Side-chain swaps in a nanobody against a bacterial DUF2023 protein

A glutamate on a strand is the landmark of this site on a bacterial DUF2023 domain-containing protein. Around that strand lie helices bearing charged residues and a loop rich in nonpolar side chains.

Target sequence: MATERIIPGEIRIFLNHIYEFKKGVRNMVLYTMSREHEEFAIRRLKNQKISYMIQEVGTNKINLFFGKPECMEAMRHIIIRPLNQLSAEEDFILGAMLGYDLCQQCKRYCNKKEGIKIAV

Starting nanobody (VHH): QWQLVESGGGLVQAGGSLRLSCTASGFPISFFKTGWYRQTAGNEREWVAFIRAAGETKYADSVKGRFTISRDNAKNTVYLQMNSLKPEDTAVYYCATPIYYTSDGLSWGQGTPVTVSS

In silico complex, binder last:
């Protein structure tokens, strides 16, 4: 019996994100995945002429952003820092562009601003 | 605007040394993998070395032991120290962060020319 090729779960999720993007469900995607899959992801995005940016996270993970050119151009102003070090404004813009729930993003934003104001 | 500017090229005798610089503006180079590439007339660009955001380095076999890539985060600059230069190292050298790719492909700068004379 021939050994079946197993497609890693992260690759299946990545391909589903591309499918949703190509169908117009999303205009931009952020997906965090193992660095071992970087070359596969880049090859697929290049072959389909999808704009992308990659931010390295530690030694073994990447943040993969891909989407319409206008979205990627806006993201260049934001991903200049690790995502956990974004300003409250940058974090809000990212969440809104990713299509996260607006009210939850507004609550998250206000909590970050109140924490800044309360700090001694 | 995100920009990478190469500098430090020139004419050098075989066996000599040269240090190339790649200075980023508009973004912190330390968060991205940065590579050096080189191109001779009529040929495709050849990868030379890269440095990852976490500091790991890798080299093409043709330059291992002779070239060293490094980064100075305070100057937002990646360097390529080229020692024991050979005439075969003659090329235009480019740096790039291949992690930003538009639907029209990578945009390359003008590069910095290096000529190694015998």
């Amino acid at each position: 019996m021939a050994t079946e090729r197993i497609i890693p779960g992260e690759i299946r999720i990545f391909l589903n994100h591309i499918y949703e993007f190509k169908k117009g469900v999303r205009n931009m995607v952020l997906y965090t995945m193992s660095r071992e899959h970087e070359e596969f992801a880049i090859r697929r995005l290049k072959n389909q002429k999808i704009s992308y940016m990659i931010q390295e996270v530690g030694t073994n993970k990447i943040n993969l952003f891909f989407g319409k050119p206008e979205c990627m151009e806006a993201m260049r102003h934001i991903i200049i820092r690790p995502l956990n070090q974004l300003s409250a404004e940058e974090d809000f813009i990212l969440g809104a562009m990713l299509g996260y729930d607006l009210c939850q993003q507004c609550k998250r934003y206000c909590n970050k601003k109140e924490g800044i104001k309360i700090a001694v | 605007q995100w920009q990478l500017v190469e500098s430090g090229g020139g004419l050098v005798q075989a066996g000599g040394s040269l240090r190339l610089s790649c200075t980023a503006s508009g973004f912190p180079i330390s968060f991205f993998k940065t590579g050096w590439y080189r191109q001779t007339a009529g040929n495709e660009r050849e990868w030379v070395a890269f440095i990852r955001a976490a500091g790991e380095t890798k080299y093409a076999d043709s330059v291992k032991g002779r070239f060293t890539i490094s980064r100075d985060n305070a100057k937002n600059t990646v360097y390529l120290q080229m020692n024991s230069l050979k005439p075969e190292d003659t090329a235009v050298y480019y740096c790039a962060t291949p992690i930003y790719y538009t639907s029209d492909g990578l945009s390359w700068g003008q590069g910095t020319p290096v000529t190694v004379s015998s």

All structures and binding effects described here were computed, and none was measured. Each trial was compared with the template, meaning the best design up to that point. Numbering runs sequentially along each chain and follows no antibody scheme. Both chains have a Glu56, the target's being that strand glutamate.

Trial 1. R52Q replaced a CDR2 arginine that formed salt bridges with target Glu38 and Glu56 and lay against target Arg35, despite their like charge. The swap was predicted to diminish binding greatly. No reliable bound arrangement emerged for the glutamine variant, probably because a shorter, neutral side chain could not satisfy those acidic partners.

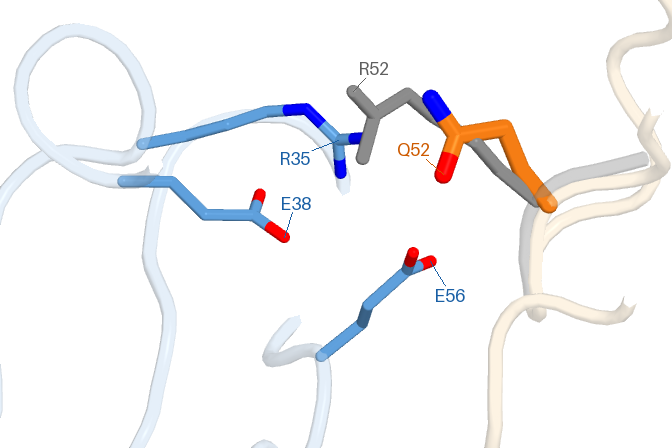
R52Q beside target Arg35, Glu38 and Glu56, with the old side chain in gray, the new one in orange and target residues in blue. Only one of the repeated predictions is pictured each time, with dashes for its possible hydrogen bonds; some don't hold up in repeat predictions, and the text doesn't count them.

Trial 2. Y101P changed a CDR3 tyrosine that rested on target Lys46 and Tyr52 and shared a backbone hydrogen bond with the latter. By the score it was far inferior, and the complex could not be modelled with confidence. Proline lacks a backbone NH and restricts the chain's shape, either of which could have upset pairing with the target strand.

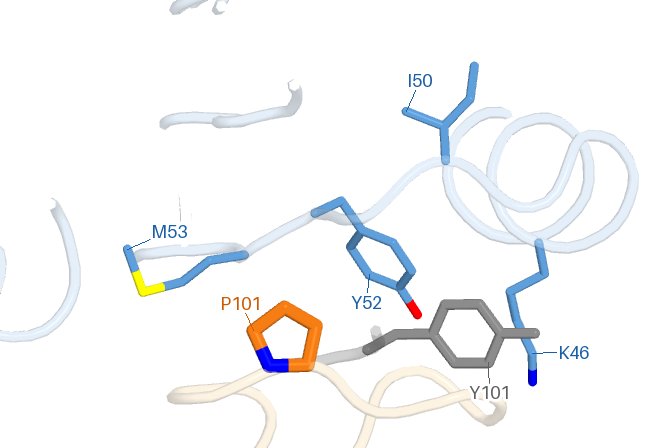
Y101P with target Lys46, Ile50, Tyr52 and Met53.

Trial 3. R52K put lysine in place of the arginine bridging target Glu38 and Glu56. Predicted binding fell sharply, and the nanobody had no dependable placement. Positive charge alone was apparently insufficient: arginine reaches farther, and its flat guanidinium group can donate hydrogen bonds across a wider span.

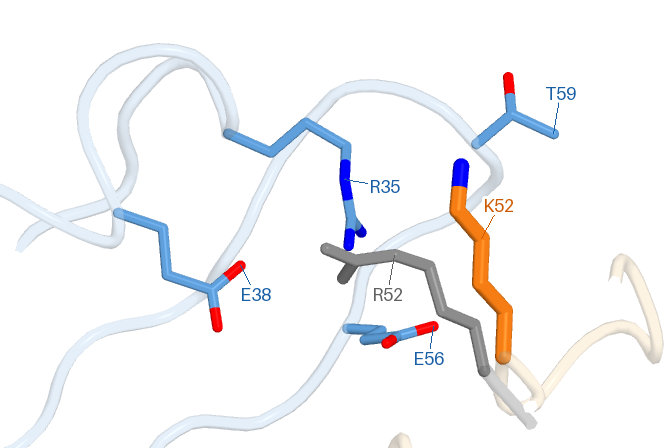
R52K near target Arg35, Glu38, Glu56 and Thr59.

Trial 4. F31V shrank a CDR1 phenylalanine that leaned on the target loop at Ile80, Arg81 and Pro82. The score was essentially unchanged, so the template stayed. Valine touched target Gln55 and Arg81 and made a backbone hydrogen bond with target Glu56, while binder Tyr101 lost its backbone bond to target Tyr52. Gains and losses may have cancelled.

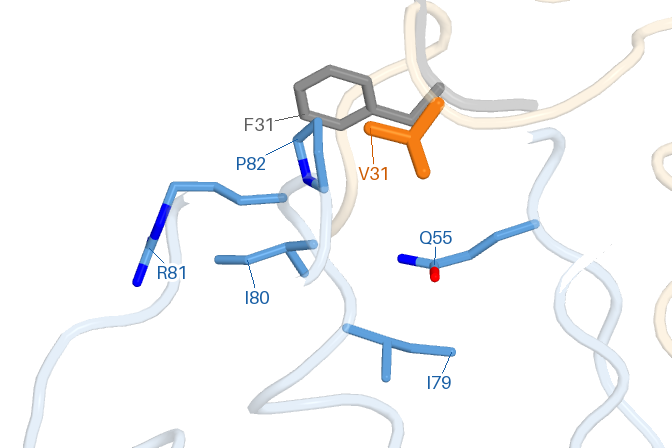
F31V with target Gln55 and the loop from Ile79 to Pro82.

Trial 5. K33R exchanged the CDR1 lysine, salt-bridged to target Glu38, for arginine. This was predicted to diminish binding. The resulting model was too uncertain to supply new contacts. Since the charge was preserved, the bulkier end group may have fitted poorly near a glutamate that binder Arg52 also used.

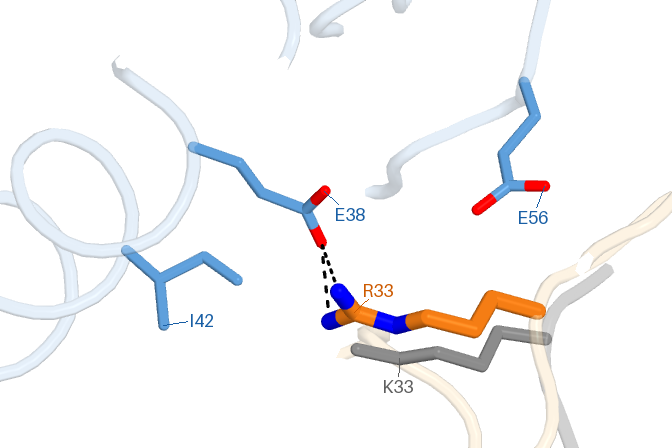
K33R alongside target Glu38, Ile42 and Glu56.

Trial 6. E56D shortened the binder's own Glu56, a CDR2 residue paired with target Arg35. Predicted binding stayed about level, and the swap was not carried forward. Aspartate kept the salt bridge, suggesting that this position could accommodate either length of acidic side chain.

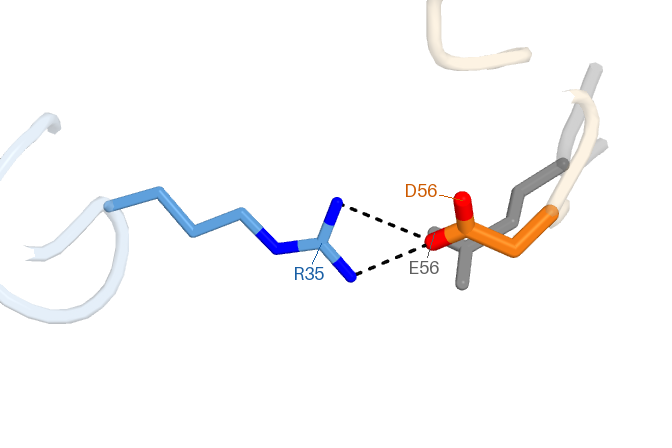
The binder's E56D swap next to target Arg35.

Trial 7. F32M altered a CDR1 phenylalanine that only grazed target Ile54 and Ile79. It was neither superior nor inferior by the score, and the template was retained. Methionine settled against target Met53 as the nanobody shifted. Binder Gly26 and Phe31 gained backbone hydrogen bonds to the target while Tyr100 and Tyr101 lost packing, which looked like an even trade.

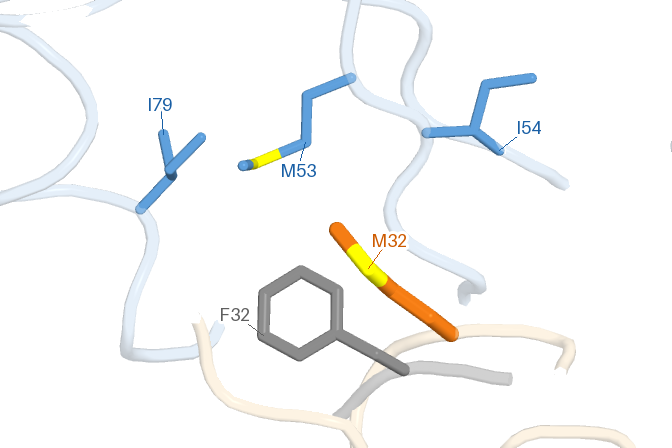
F32M among target Met53, Ile54 and Ile79.

Trial 8. T102P placed proline in CDR3 where threonine had just brushed target Ser51. The swap was predicted to boost binding and became part of the template. Proline lay against target Lys49 and Ser51, and its neighbours changed partners. Binder Tyr100 left target Met53 and Arg76 for Lys49 and a backbone hydrogen bond with Tyr52, while binder Tyr101 now faced the target helix at Met72, Glu73 and Arg76. Proline's rigidity may have favored this loop arrangement.

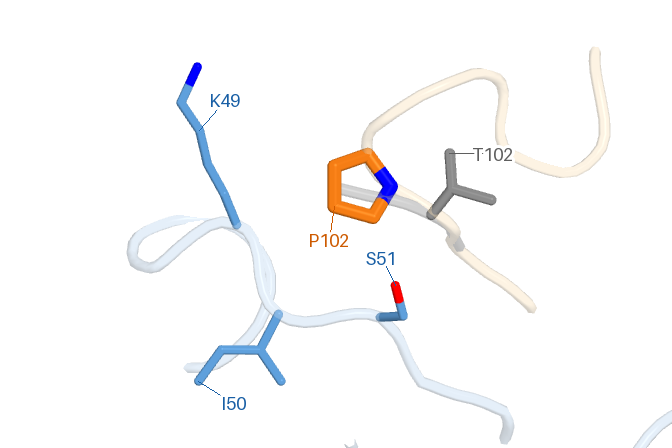
T102P with target Lys49, Ile50 and Ser51.

Trial 9. Y100E introduced an acid where the CDR3 tyrosine now contacted target Lys46, Lys49, Ile50 and Tyr52. The variant was inferior to the new template by the score. Glutamate kept the backbone bond to target Tyr52, added a hydrogen bond to that residue and formed a salt bridge with Lys46, but lost touch with Lys49 and Ile50. The ring's broad packing was probably worth more than the added polar contacts.

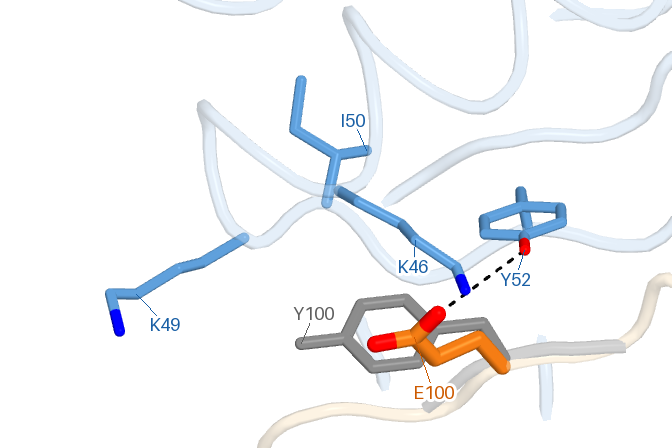
Y100E facing target Lys46, Lys49, Ile50 and Tyr52.

Trial 10. Y101I removed the CDR3 ring that lay along target Met72, Glu73 and Arg76 and hydrogen-bonded to the Met72 backbone. Binding was predicted to remain much the same, and the template kept its tyrosine. Isoleucine still reached target Met72 and Glu73, and binder Trp2 picked up target Ile80. The tyrosine's hydrogen bond seemed dispensable in this arrangement.

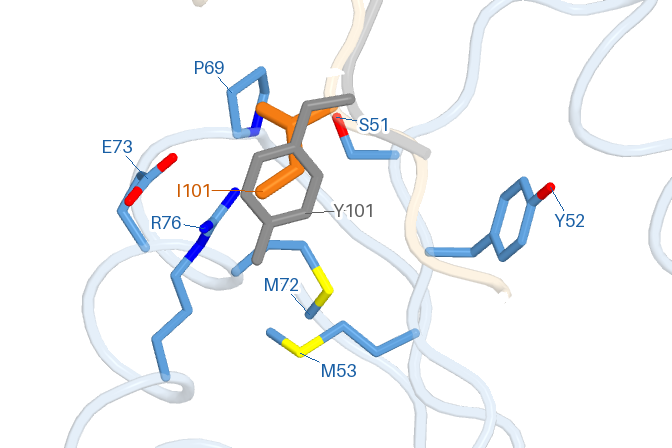
Y101I with nearby target residues, including Met53, Met72, Glu73 and Arg76.

Trial 11. Y100R substituted arginine for the tyrosine spanning target Lys46, Lys49, Ile50 and Tyr52. A large loss of binding was predicted, with no trustworthy model of the complex. Losing the ring had been costly even with glutamate, and a positive charge beside the target's lysines plausibly added repulsion to that cost.

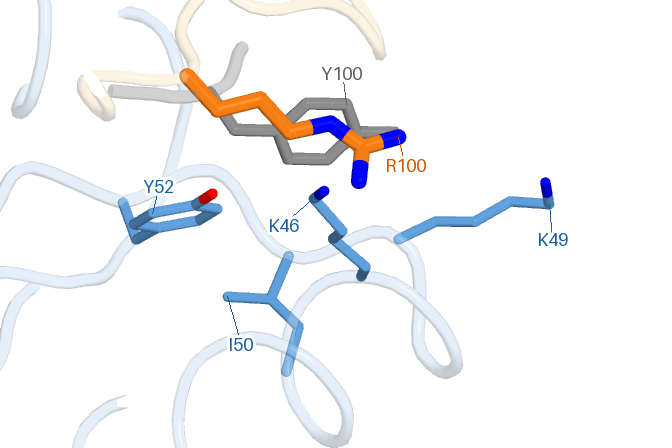
Y100R beside target Lys46, Lys49, Ile50 and Tyr52.

Trial 12. F31H put a smaller, more polar ring where phenylalanine touched target Gln55, Ile80, Arg81 and Pro82 and, in this template, made a backbone bond with target Glu56. It came out inferior by the score. Histidine retained only the Pro82 contact, and binder Phe32 came away from target Met53. A polar ring was likely a poor match for this largely nonpolar patch.

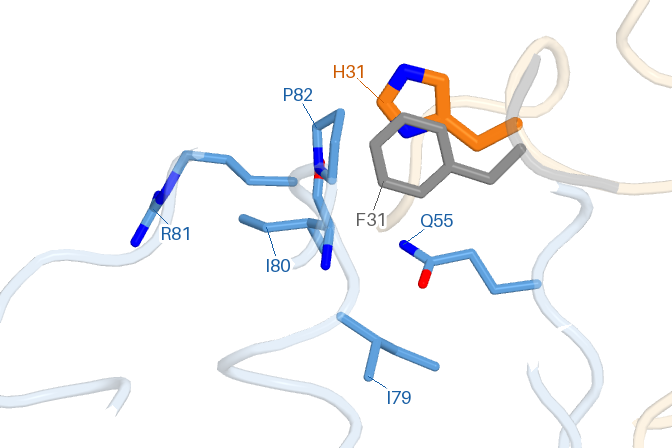
F31H near target Gln55, Ile80, Arg81 and Pro82.

Trial 13. Y101V set a small branched residue in place of the tyrosine on target Met72, Glu73 and Arg76. The score hardly moved, leaving the template as it was. Valine made only glancing contact with target Ser51. Together with the isoleucine result, this suggested that the side chain's helix contacts contributed little once binder Pro102 was present.

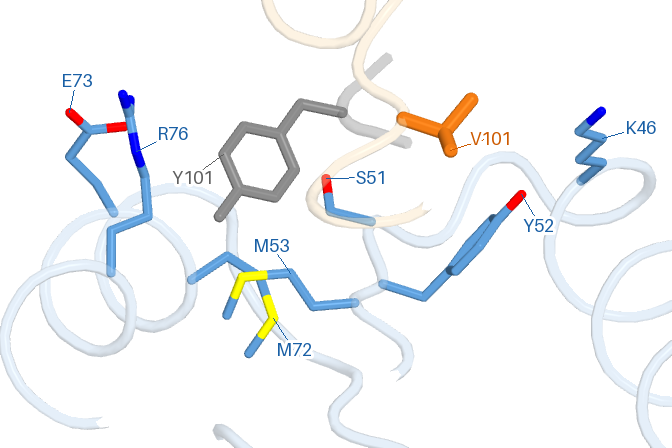
Y101V with surrounding target residues, including Ser51, Met72, Glu73 and Arg76.

Trial 14. F31L offered leucine where phenylalanine met target Gln55, Ile80, Arg81 and Pro82. It was predicted to boost binding greatly, and T102P+F31L became the template. Leucine kept the loop contacts and the backbone bond with target Glu56. Binder Trp2 gained packing on target Ile80 and a hydrogen bond to the Arg76 backbone, while binder Phe32 traded target Met53 for Ile79. Longer than valine, less polar than histidine and slimmer than phenylalanine, leucine may have covered the patch while letting its neighbours settle closer.

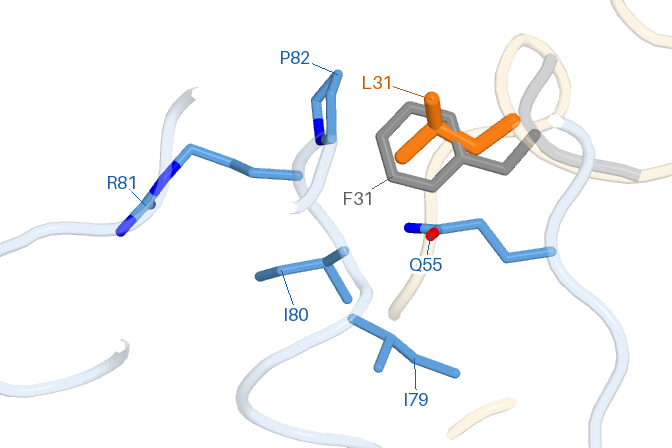
F31L with target Gln55, Ile79, Ile80, Arg81 and Pro82.

Trial 15. R52E reversed the charge of the CDR2 arginine still paired with target Glu38 and Glu56. Against the updated template it was far inferior by the score, and no convincing bound structure was obtained. The swap presumably replaced the salt bridges with repulsion, which any attraction to target Arg35 could not offset.

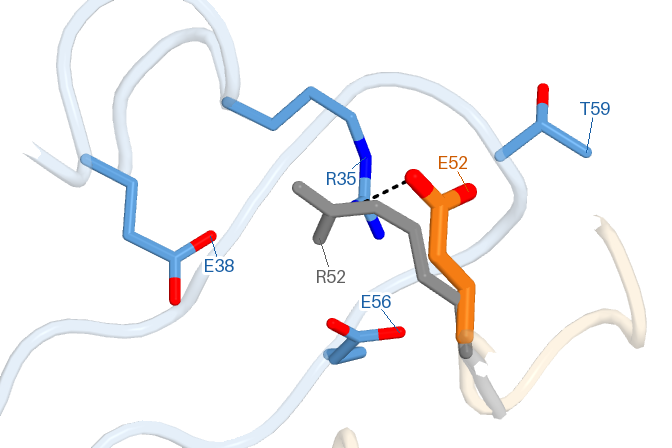
R52E among target Arg35, Glu38, Glu56 and Thr59.

Trial 16. P102V replaced the CDR3 proline, which in this template rested on target Ser51. The swap was predicted to diminish binding. Valine contacted target Lys49 and Ile50 and made a backbone hydrogen bond to Ser51, but binder Pro98 lost its packing on target Ile54, as did binder Tyr100 on target Lys49. Proline's value thus seemed to lie more in shaping the loop than in its own contacts.

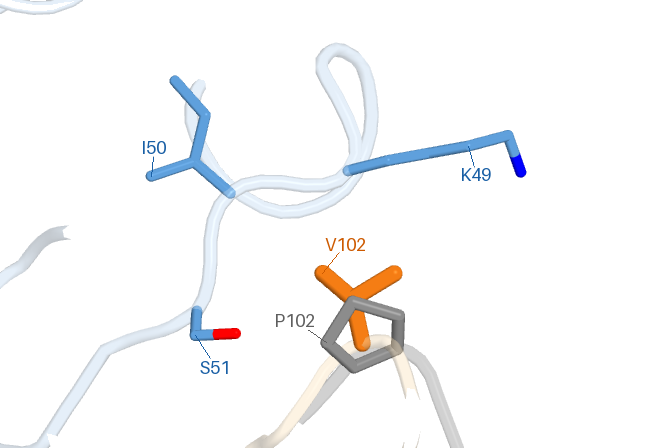
P102V next to target Lys49, Ile50 and Ser51.

Trial 17. R52K, now made on the T102P+F31L template, again exchanged the arginine that engaged target Glu38 and Glu56. The score put it far below the template. This time the contacts could be read: lysine stayed against target Arg35 and Glu56 but formed neither salt bridge. It apparently bore the cost of a nearby like charge without the pairing that compensated for it.

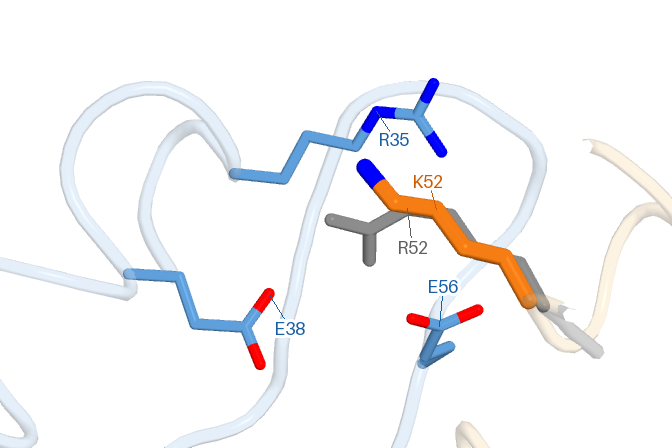
R52K with target Arg35, Glu38 and Glu56.

Trial 18. A53K lengthened a CDR2 alanine that sat against target Glu56 and hydrogen-bonded to it through the backbone. Binding was predicted to diminish. Lysine kept the hydrogen bond but lost the packing and made no salt bridge, while binder Trp2 lost its hold on target Ile79, Ile80 and the Arg76 backbone. The extra bulk may have tilted the nanobody enough to loosen those contacts.

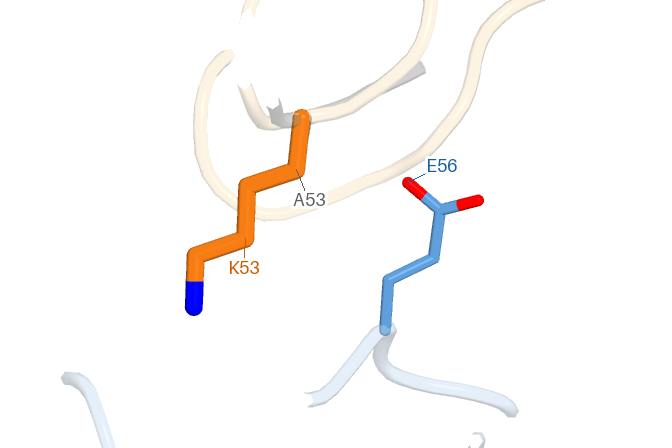
A53K beside target Glu56.

The best design overall was F31L+T102P, from trial 14. It was far superior to the start by the score, and its interface was predicted with moderate confidence.

Final sequence: QWQLVESGGGLVQAGGSLRLSCTASGFPISLFKTGWYRQTAGNEREWVAFIRAAGETKYADSVKGRFTISRDNAKNTVYLQMNSLKPEDTAVYYCATPIYYPSDGLSWGQGTPVTVSS

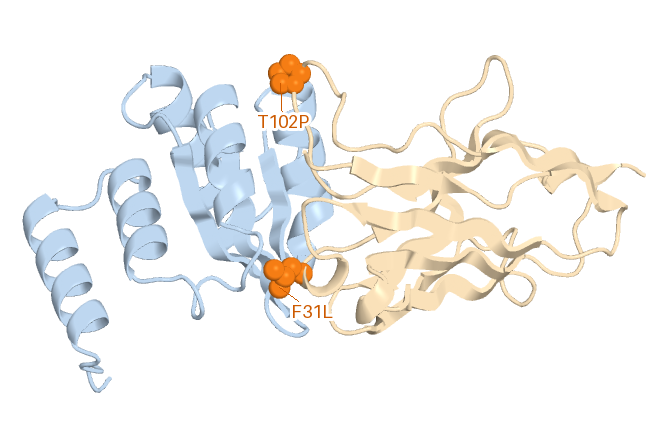
The whole final complex, with the target in pale blue, the binder in pale orange and the side chains changed by F31L+T102P as orange spheres.

For the target's charged patch, the predictions favored arginine at binder position 52 to pair with target Glu38 and Glu56, supported by lysine at 33 and a small alanine at 53. Either acid at binder position 56 served for target Arg35. Against the target loop from Ile79 to Pro82, they favored a medium-sized nonpolar leucine at 31, with binder Trp2 and Phe32 packing alongside.

Along the target strand, the favored design made backbone hydrogen bonds through binder Leu31, Pro98 and Tyr100. Tyrosine was preferred at 100 and proline at 102, and with that proline present, 101 tolerated smaller nonpolar residues. The predictions argued against glutamine, glutamate or even lysine at 52, arginine at 33, lysine at 53, histidine at 31 and either charge at 100, as well as proline at 101 in the starting loop arrangement.